# A helical minibinder against a glycosyltransferase family 2 protein

A phenylalanine on a helix of the target, a glycosyltransferase family 2 protein, was the landmark of this site, with leucines, isoleucines and lysines set along the same stretch of chain. All structures here were computed, so every effect on binding should be read as a prediction rather than a measurement.

Target sequence: MLIAIIPAKDEAHNIKDVIIKTRKYVDFVLVIDDGSIDDTKTVAESAGAFVIRNEVNLGKADALKIGFRYAIEHNFDTIVLLDADGQHDPDELPKLLNKLNEGYDIVVGARKFLPQLMPPLRIFANSFSSFLVSVICGTKILDSQSGYRVLRAEVAKKIKFETKRYQLDTEMLIKAAKCGFKIAFVEINTIYTNRAKSKINQIIDPLKFLFVTLKLAFYRCKK

Starting binder, 84 residues: SLSVPEAYAEIRKAFKELKALGEKGEADFDEDDQALLQILEAAEDPGNHPARSMARGFAMLENAESMQDMMDAIQVMFNYAKSQ

This is the structural model for those sequences.
């Protein structure tokens, strides 16, 4: 049985369409409403999702961990992850699910970067990040940071996720690879949204990514 | 580009500012942010060679303009991680 886990915060305008489309391909839709102040919960319920609501924003990583615990406790065998903001097309799920059924344990929807919209140094840095993660994993990682994924529940059972923020996406791939899980990629269409980053985040984000990634390089899979 | 001392100061200021925002509930400041800030603070001790090496790696990455610059910064940070 398939569960979709959709973390959401203040996505009342986008989440209905995401849920309606996702329901076509999964047995159950779980929304983790991570401290929304808009109508996200009400809209998600009206679209047919089951909602678990955090009273305060705990972050995407903690929301996903709640979703993983729910999936395991209710004996789902396949987990679909996608964002509530409409950047992922749920109608591409068959591509990911078909690839999973080829014998992979995790399938990631790899985003296609648009060179004309990115400075050359940013494209270069993204390629370097994928290269670094690939070396650590011992397999080619096309996109370490896409949140659009399908995975077998065994991955969520075996791996203890310890990171708090977007680094969970990279943590999952590194730990899964080191535990012998098979990872595949399929290309997806992604609507790039250009949100301005504060000066603080522009300084911190690359350093934090590398710090966490280097720590994960020394991870040893527990048997 | 910034000198190594200037880059270090900018990075440390950014983490302190993020911590202050986190205390107000205006930003997330997690365990990894705290660990990085502690390394930056420990690097103020001239005798703490591992922390100073990591802080140097941070400064090199902030100033990076090529793949080789990024590899050099990673090597410095990797040597610190290996020593832990």
């Amino acid at each position: 049985m398939l569960i979709a886990i959709i973390p959401a915060k203040d996505e009342a305008h986008n989440i209905k369409d995401v849920i309606i489309k996702t329901r076509k391909y999964v047995d159950f839709v779980l929304v983790i409403d991570d401290g929304s102040i808009d109508d996200t919960k009400t809209v998600a319920e009206s679209a047919g999702a089951f909602v678990i609501r955090n009273e305060v924003n705990l972050g995407k990583a903690d929301a996903l961990k709640i979703g993983f615990r729910y999936a395991i406790e209710h004996n789902f065998d396949t987990i679909v992850l996608l964002d509530a903001d409409g950047q992922h097309d749920p109608d591409e799920l068959p591509k990911l699910l078909n690839k999973l059924n080829e014998g992979y344990d995790i399938v990631v929807g790899a985003r296609k970067f648009l060179p004309q919209l990115m400075p050359p140094l940013r494209i270069f840095a993204n390629s370097f990040s994928s290269f670094l993660v690939s070396v650590i994993c011992g397999t080619k990682i096309l996109d370490s940071q896409s949140g659009y994924r399908v995975l077998r529940a065994e991955v969520a059972k075996k791996i203890k996720f310890e990171t708090k923020r977007y680094q969970l996406d990279t943590e999952m791939l590194i730990k899964a690879a080191k535990c012998g899980f098979k990872i595949a990629f399929v290309e997806i269409n992604t609507i790039y949204t250009n949100r301005a980053k504060s000066k603080i985040n522009q300084i911190i984000d690359p350093l934090k990514f590398l710090f966490v990634t280097l720590k994960l390089a020394f991870y040893r899979c527990k048997k | 580009s910034l000198s190594v001392p200037e880059a270090y100061a900018e990075i440390r200021k950014a983490f302190k500012e993020l911590k202050a925002l986190g205390e107000k509930g205006e930003a997330d400041f997690d365990e990894d942010d705290q660990a990085l800030l502690q390394i930056l603070e420990a690097a103020e001790d001239p005798g703490n060679h591992p922390a100073r090496s990591m802080a140097r790696g941070f400064a090199m990455l902030e100033n990076a303009e090529s793949m080789q610059d990024m590899m050099d910064a990673i090597q410095v940070m990797f040597n610190y991680a290996k020593s832990q």

That landmark, target Phe211, lay against binder helix 2, whose aspartates paired with target Lys208 and Lys215. Helices 1 and 3 covered aliphatic target residues from Ile200 to Leu210, and helix 4 reached target Phe124, Phe128 and Phe218. Each variant was made by mutating the best binder so far, called the parent.

## Helices 1, 2 and 4 along the target's helical face

With Leu18→Trp + Asp33→Glu, predicted binding was weaker, and the starting design remained the parent. Binder Leu18 had rested on target Ile200 and Ile204, while binder Asp33 had formed a salt bridge with target Lys208. The variant could not be placed reliably. The indole may have been too bulky, or the longer glutamate may have misaligned the charge pair, but the mutations were not tested apart.

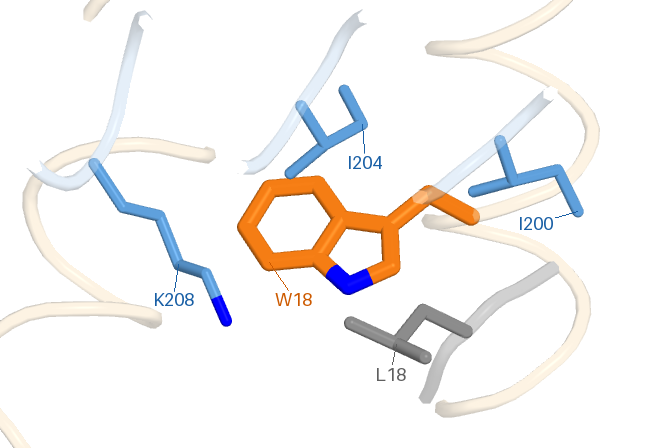
Leu18→Trp with target Ile200, Ile204 and Lys208, showing the old side chain in gray, the new one in orange and target residues in blue. Here and below, any dashes link polar atoms that lie close in one sampled model; the discussion ignores those that don't recur across predictions.

Ala81→Leu improved the modelled interface greatly and was carried forward. On helix 4, alanine had reached only target Phe218, whereas leucine also met Phe211, Leu214 and Lys215. Elsewhere, binder Ile11, Met54 and Ile74 gained contacts with target Ile203, Phe211 and Leu214, respectively. The larger, branched side chain probably filled a hydrophobic space that a methyl group had left open.

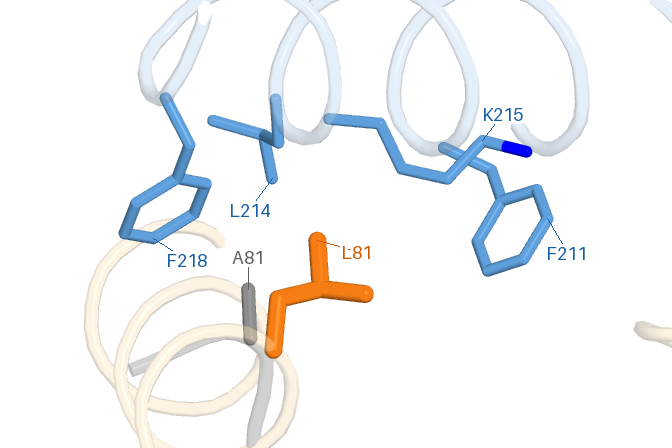
Ala81→Leu among target Phe211, Leu214, Lys215 and Phe218.

Phe15→Trp + Ile74→Lys came out far behind in the prediction and was dropped. In the parent, Phe15 on helix 1 touched target Ile204, and Ile74 on helix 4 sat among target Phe128, Leu210 and Leu214. No dependable binding arrangement emerged for the variant. Burying a lysine's charge in such oily surroundings would be costly, although crowding by the tryptophan could also have contributed.

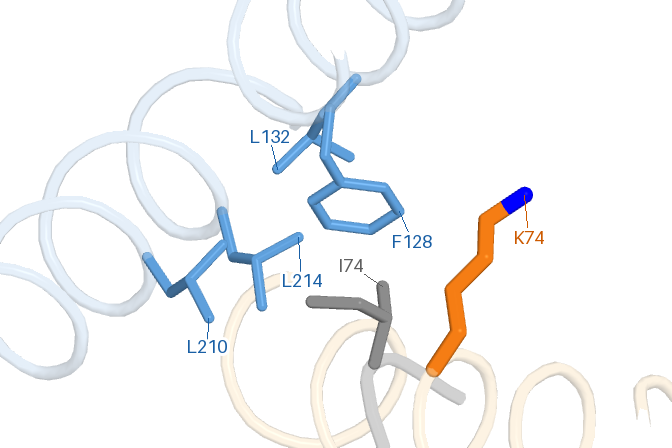
Ile74→Lys, with the variant overlaid on the parent's pose, beside target Phe128, Leu132, Leu210 and Leu214.

Tyr8→Thr gave stronger predicted binding and became part of the parent. Neither residue at this helix 1 position held a consistent contact with the target, and a backbone hydrogen bond between binder Asp28 and target Arg165 disappeared. The contacts did not explain the gain.

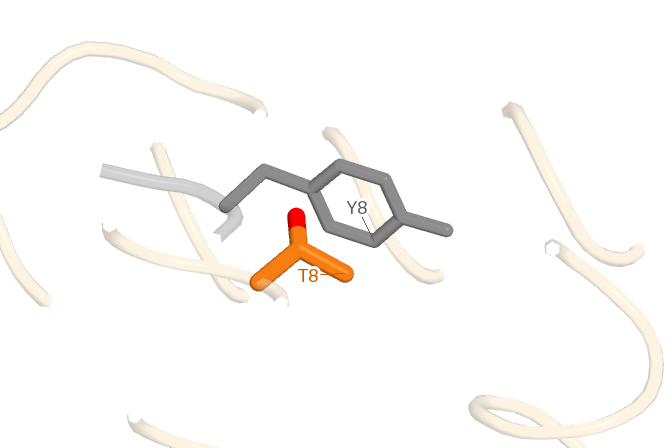
Tyr8→Thr, with no target residue near enough to be drawn.

## The surface around target Phe128, Leu207 and Leu210

The modelled interface deteriorated with Met71→Asp, so methionine stayed. It had leaned from helix 4 onto target Phe128, but aspartate found no lasting partner, and binder Ile74 lost contact with target Leu132. A short, strongly hydrated carboxylate was presumably a poor substitute for a flexible nonpolar chain beside an aromatic ring.

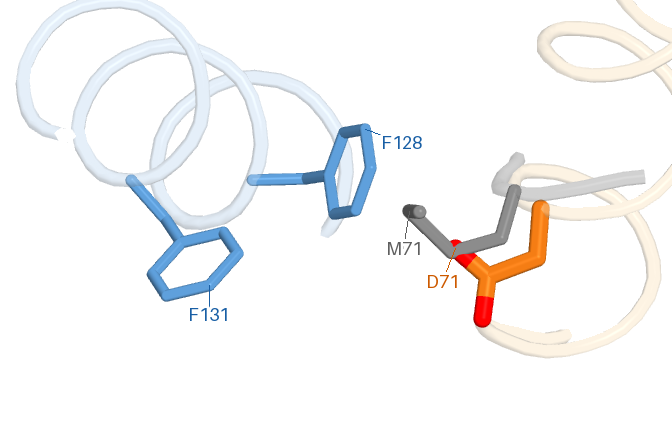
Met71→Asp near target Phe128 and Phe131.

Predicted binding was much weaker for Leu36→Phe + Phe58→Ser, and neither mutation was kept. Binder Leu36 on helix 2 had lain against target Lys208 and Phe211, and binder Phe58 on helix 3 had covered target Leu207. The variant's position on the target was uncertain. Serine may have stripped away hydrophobic cover, the new ring may have crowded its neighbours, or both.

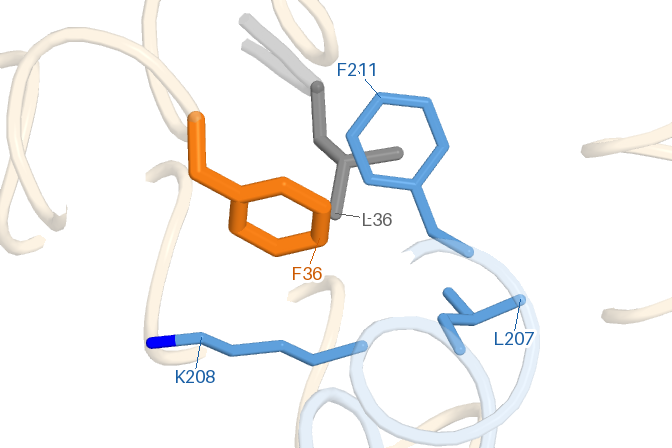
Leu36→Phe, with the variant superimposed on the parent's pose, alongside target Leu207, Lys208 and Phe211.

Leu61→Arg fell behind the parent in the prediction and was set aside. From helix 3, leucine had touched target Pro206, Leu207 and Leu210, of which arginine retained only Leu210. The backbone hydrogen bond between binder Asp28 and target Arg165 returned, but apparently could not make up for bringing a charge to this nonpolar patch.

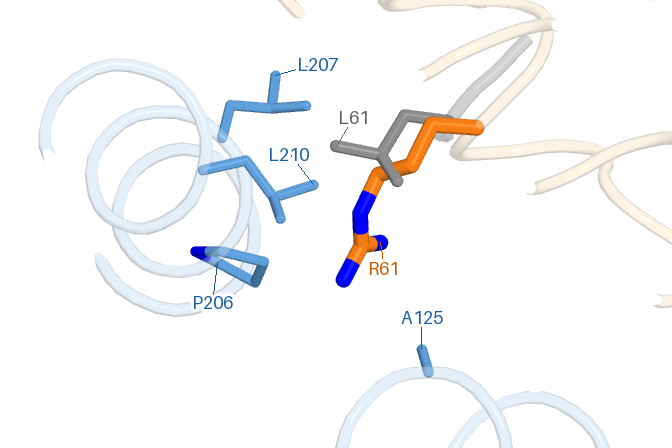
Leu61→Arg with target Ala125, Pro206, Leu207 and Leu210.

Glu62→His + Ile74→Ala came out ahead in the prediction, and this variant became the parent. On helix 3, glutamate had only grazed target Ile203, whereas histidine settled against it. Binder Ala74 kept target Phe128 and Leu210 but gave up Leu132 and Leu214. Meanwhile, binder Met67 gained target Ser127 and Phe131, and binder Met70 gained target Leu121. Histidine may have suited the isoleucine better than a carboxylate did, or alanine may have let helix 4 seat differently. Neither mutation could be credited alone.

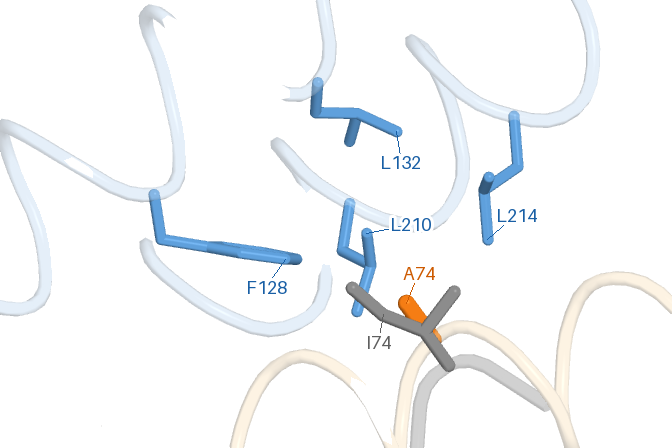
Ile74→Ala facing target Phe128, Leu132, Leu210 and Leu214.

## The rim, the binder's loops and helix 4

Leu18→Tyr left predicted binding about the same, and the parent was retained. Tyrosine met target Ile200 and Ile204 as leucine had, although binder Ala14 lost its contact with Ile204. This position evidently had room for an aromatic ring without profiting from it.

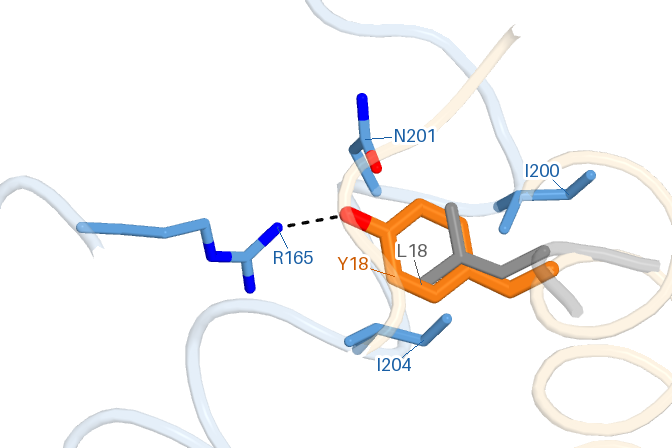
Leu18→Tyr beside target Arg165, Ile200, Asn201 and Ile204.

Glu65→Asn drew level with the parent in the prediction and was not adopted. Either side chain at this loop position merely brushed target Leu121 and Phe124, which may be why removing the charge mattered little. Binder Met67 and Met70 lost target Phe131 and Leu121, respectively, at no evident cost.

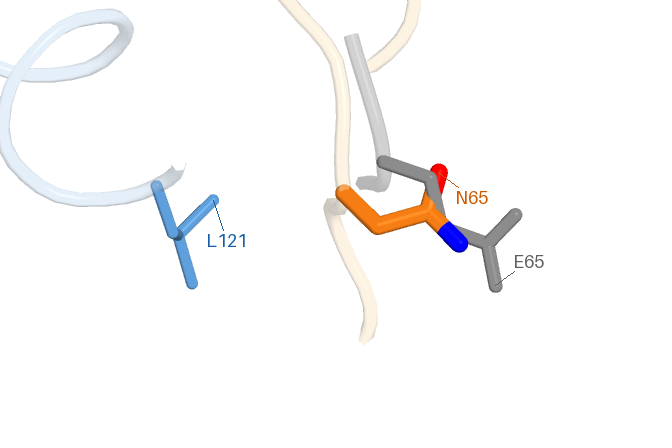
Glu65→Asn near target Leu121.

With Asp28→Trp + Met77→Val, the modelled interface neither improved nor deteriorated appreciably, so the parent stood. In the loop, tryptophan kept aspartate's contact with target Arg165 and extended to target Asn57, Leu58 and Gly59. On helix 4, valine held target Leu210 and exchanged Phe211 for Leu214. The wider footprint brought no net benefit, though opposing effects of the mutations could have cancelled.

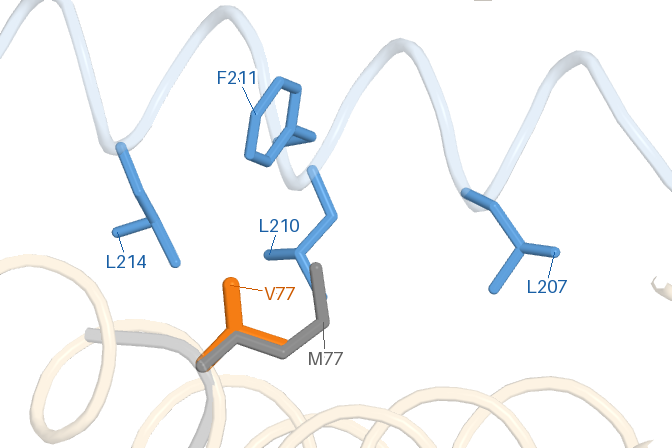
Met77→Val among target Leu207, Leu210, Phe211 and Leu214.

## Helix 4 and the target's phenylalanines

Ala74→Asp + Lys82→Arg weakened predicted binding and was discarded. Aspartate still lay against target Phe128 and Leu210, and arginine, like lysine, touched target Phe218. However, binder Leu81 lost Phe218, and binder Met67 lost target Phe131. As with the earlier lysine at binder position 74, a buried charge was a plausible cause, but each had come with another mutation.

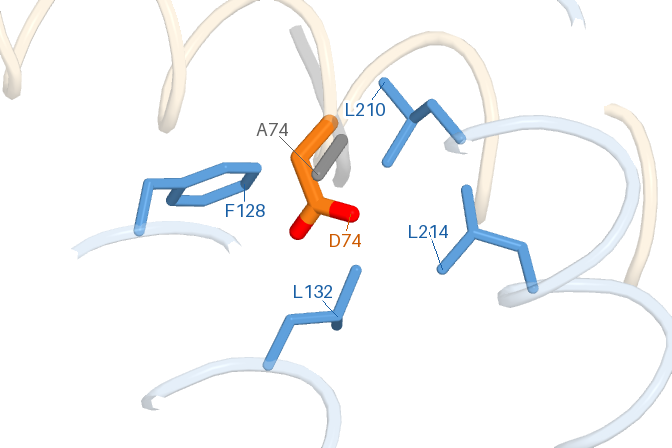
Ala74→Asp with target Phe128, Leu132, Leu210 and Leu214.

Leu81→Val made little difference to the prediction, and leucine was kept. Valine preserved the contacts with target Phe211, Leu214, Lys215 and Phe218, while binder Met67 slipped off target Phe131. Set beside the alanine result, this suggested that the site favored a side chain larger than a methyl group, with either branched residue sufficing.

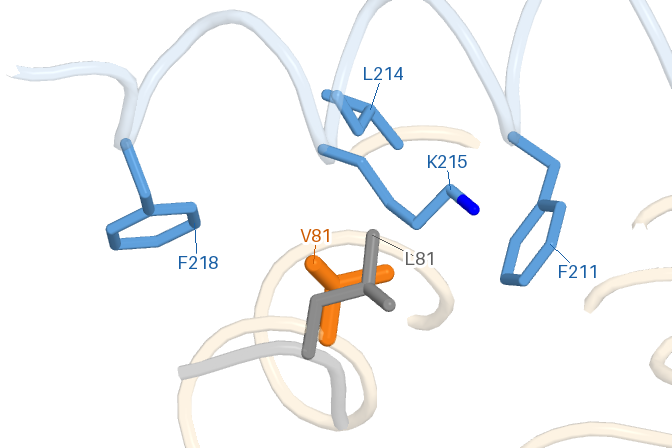
Leu81→Val amid target Phe211, Leu214, Lys215 and Phe218.

For Asp28→Tyr + Met70→Phe, predicted binding was essentially unchanged, and the parent carried on. Tyrosine stayed against target Arg165 and added a hydrogen bond to the backbone of target Asn57. Phenylalanine covered target Leu121, Phe124, Ala125 and Phe128 just as methionine had, while binder Met67 lost target Phe131. The patch appeared to accept either large hydrophobic residue, and the added hydrogen bond came with no overall gain.

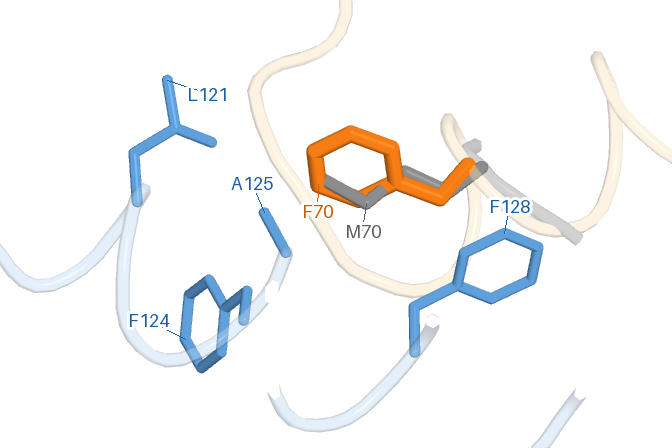
Met70→Phe against target Leu121, Phe124, Ala125 and Phe128.

His62→Leu + Leu81→Tyr came out behind in the prediction and was not retained. Leucine maintained histidine's contact with target Ile203. Tyrosine kept the partners of binder Leu81 and hydrogen-bonded to the backbone of target Phe211. Binder Ile39 gained target Phe211, and binder Met67 traded target Phe131 for Phe124, but binder Met70 and Ala74 lost target Leu121 and Phe128, respectively. The bulky ring may have displaced helix 4, though losing the histidine could equally have mattered.

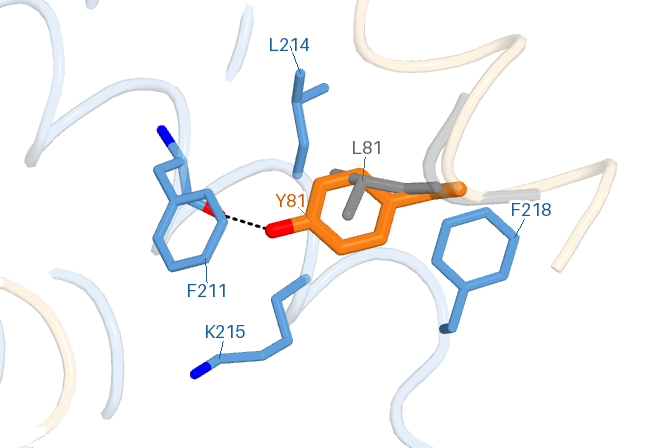
Leu81→Tyr with target Phe211, Leu214, Lys215 and Phe218.

## The whole interface

The best design overall carried Tyr8→Thr + Glu62→His + Ile74→Ala + Ala81→Leu. Its interface was modelled with confidence, and its predicted binding was far stronger than that of the start.

Final binder: SLSVPEATAEIRKAFKELKALGEKGEADFDEDDQALLQILEAAEDPGNHPARSMARGFAMLHNAESMQDMMDAAQVMFNYLKSQ

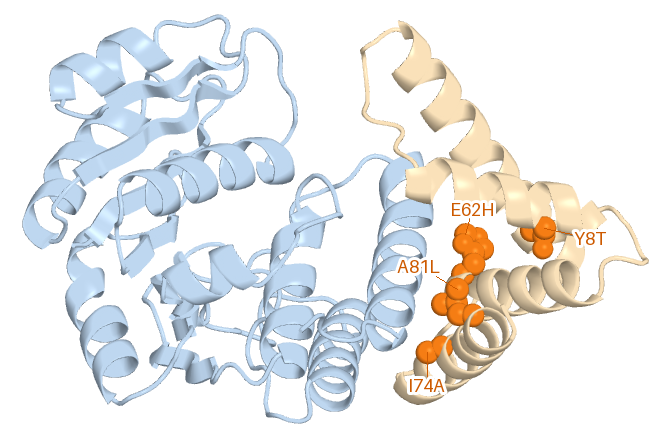
The final complex, with the target in pale blue, the binder in pale orange and side chains that differ from the start as orange spheres.

The predictions favored a broad hydrophobic face with charge pairs at its edge. The clearest preference was for a medium-sized aliphatic residue, leucine or valine, at binder position 81, between target Phe211 and Phe218. Binder Leu61 and Met71 each did better than a charged replacement, and position 70 appeared to accept methionine or phenylalanine. Binder His62 and Ala74 were favored as a pair, and Thr8 helped without steady target contact.

The best model also retained binder Phe15, Leu36 and Phe58 along the target helix, with binder Asp30 and Asp33 paired to target Lys208 and binder Asp32 to target Lys215. The predictions argued against charge at binder positions 61 and 71, and probably 74. Paired mutations suggested caution with larger residues at binder positions 15, 33 and 36, tryptophan at 18, serine at 58 and tyrosine at 81. Variants with extra loop contacts offered no predicted advantage, whereas well-fitted nonpolar packing gave the largest computed gain.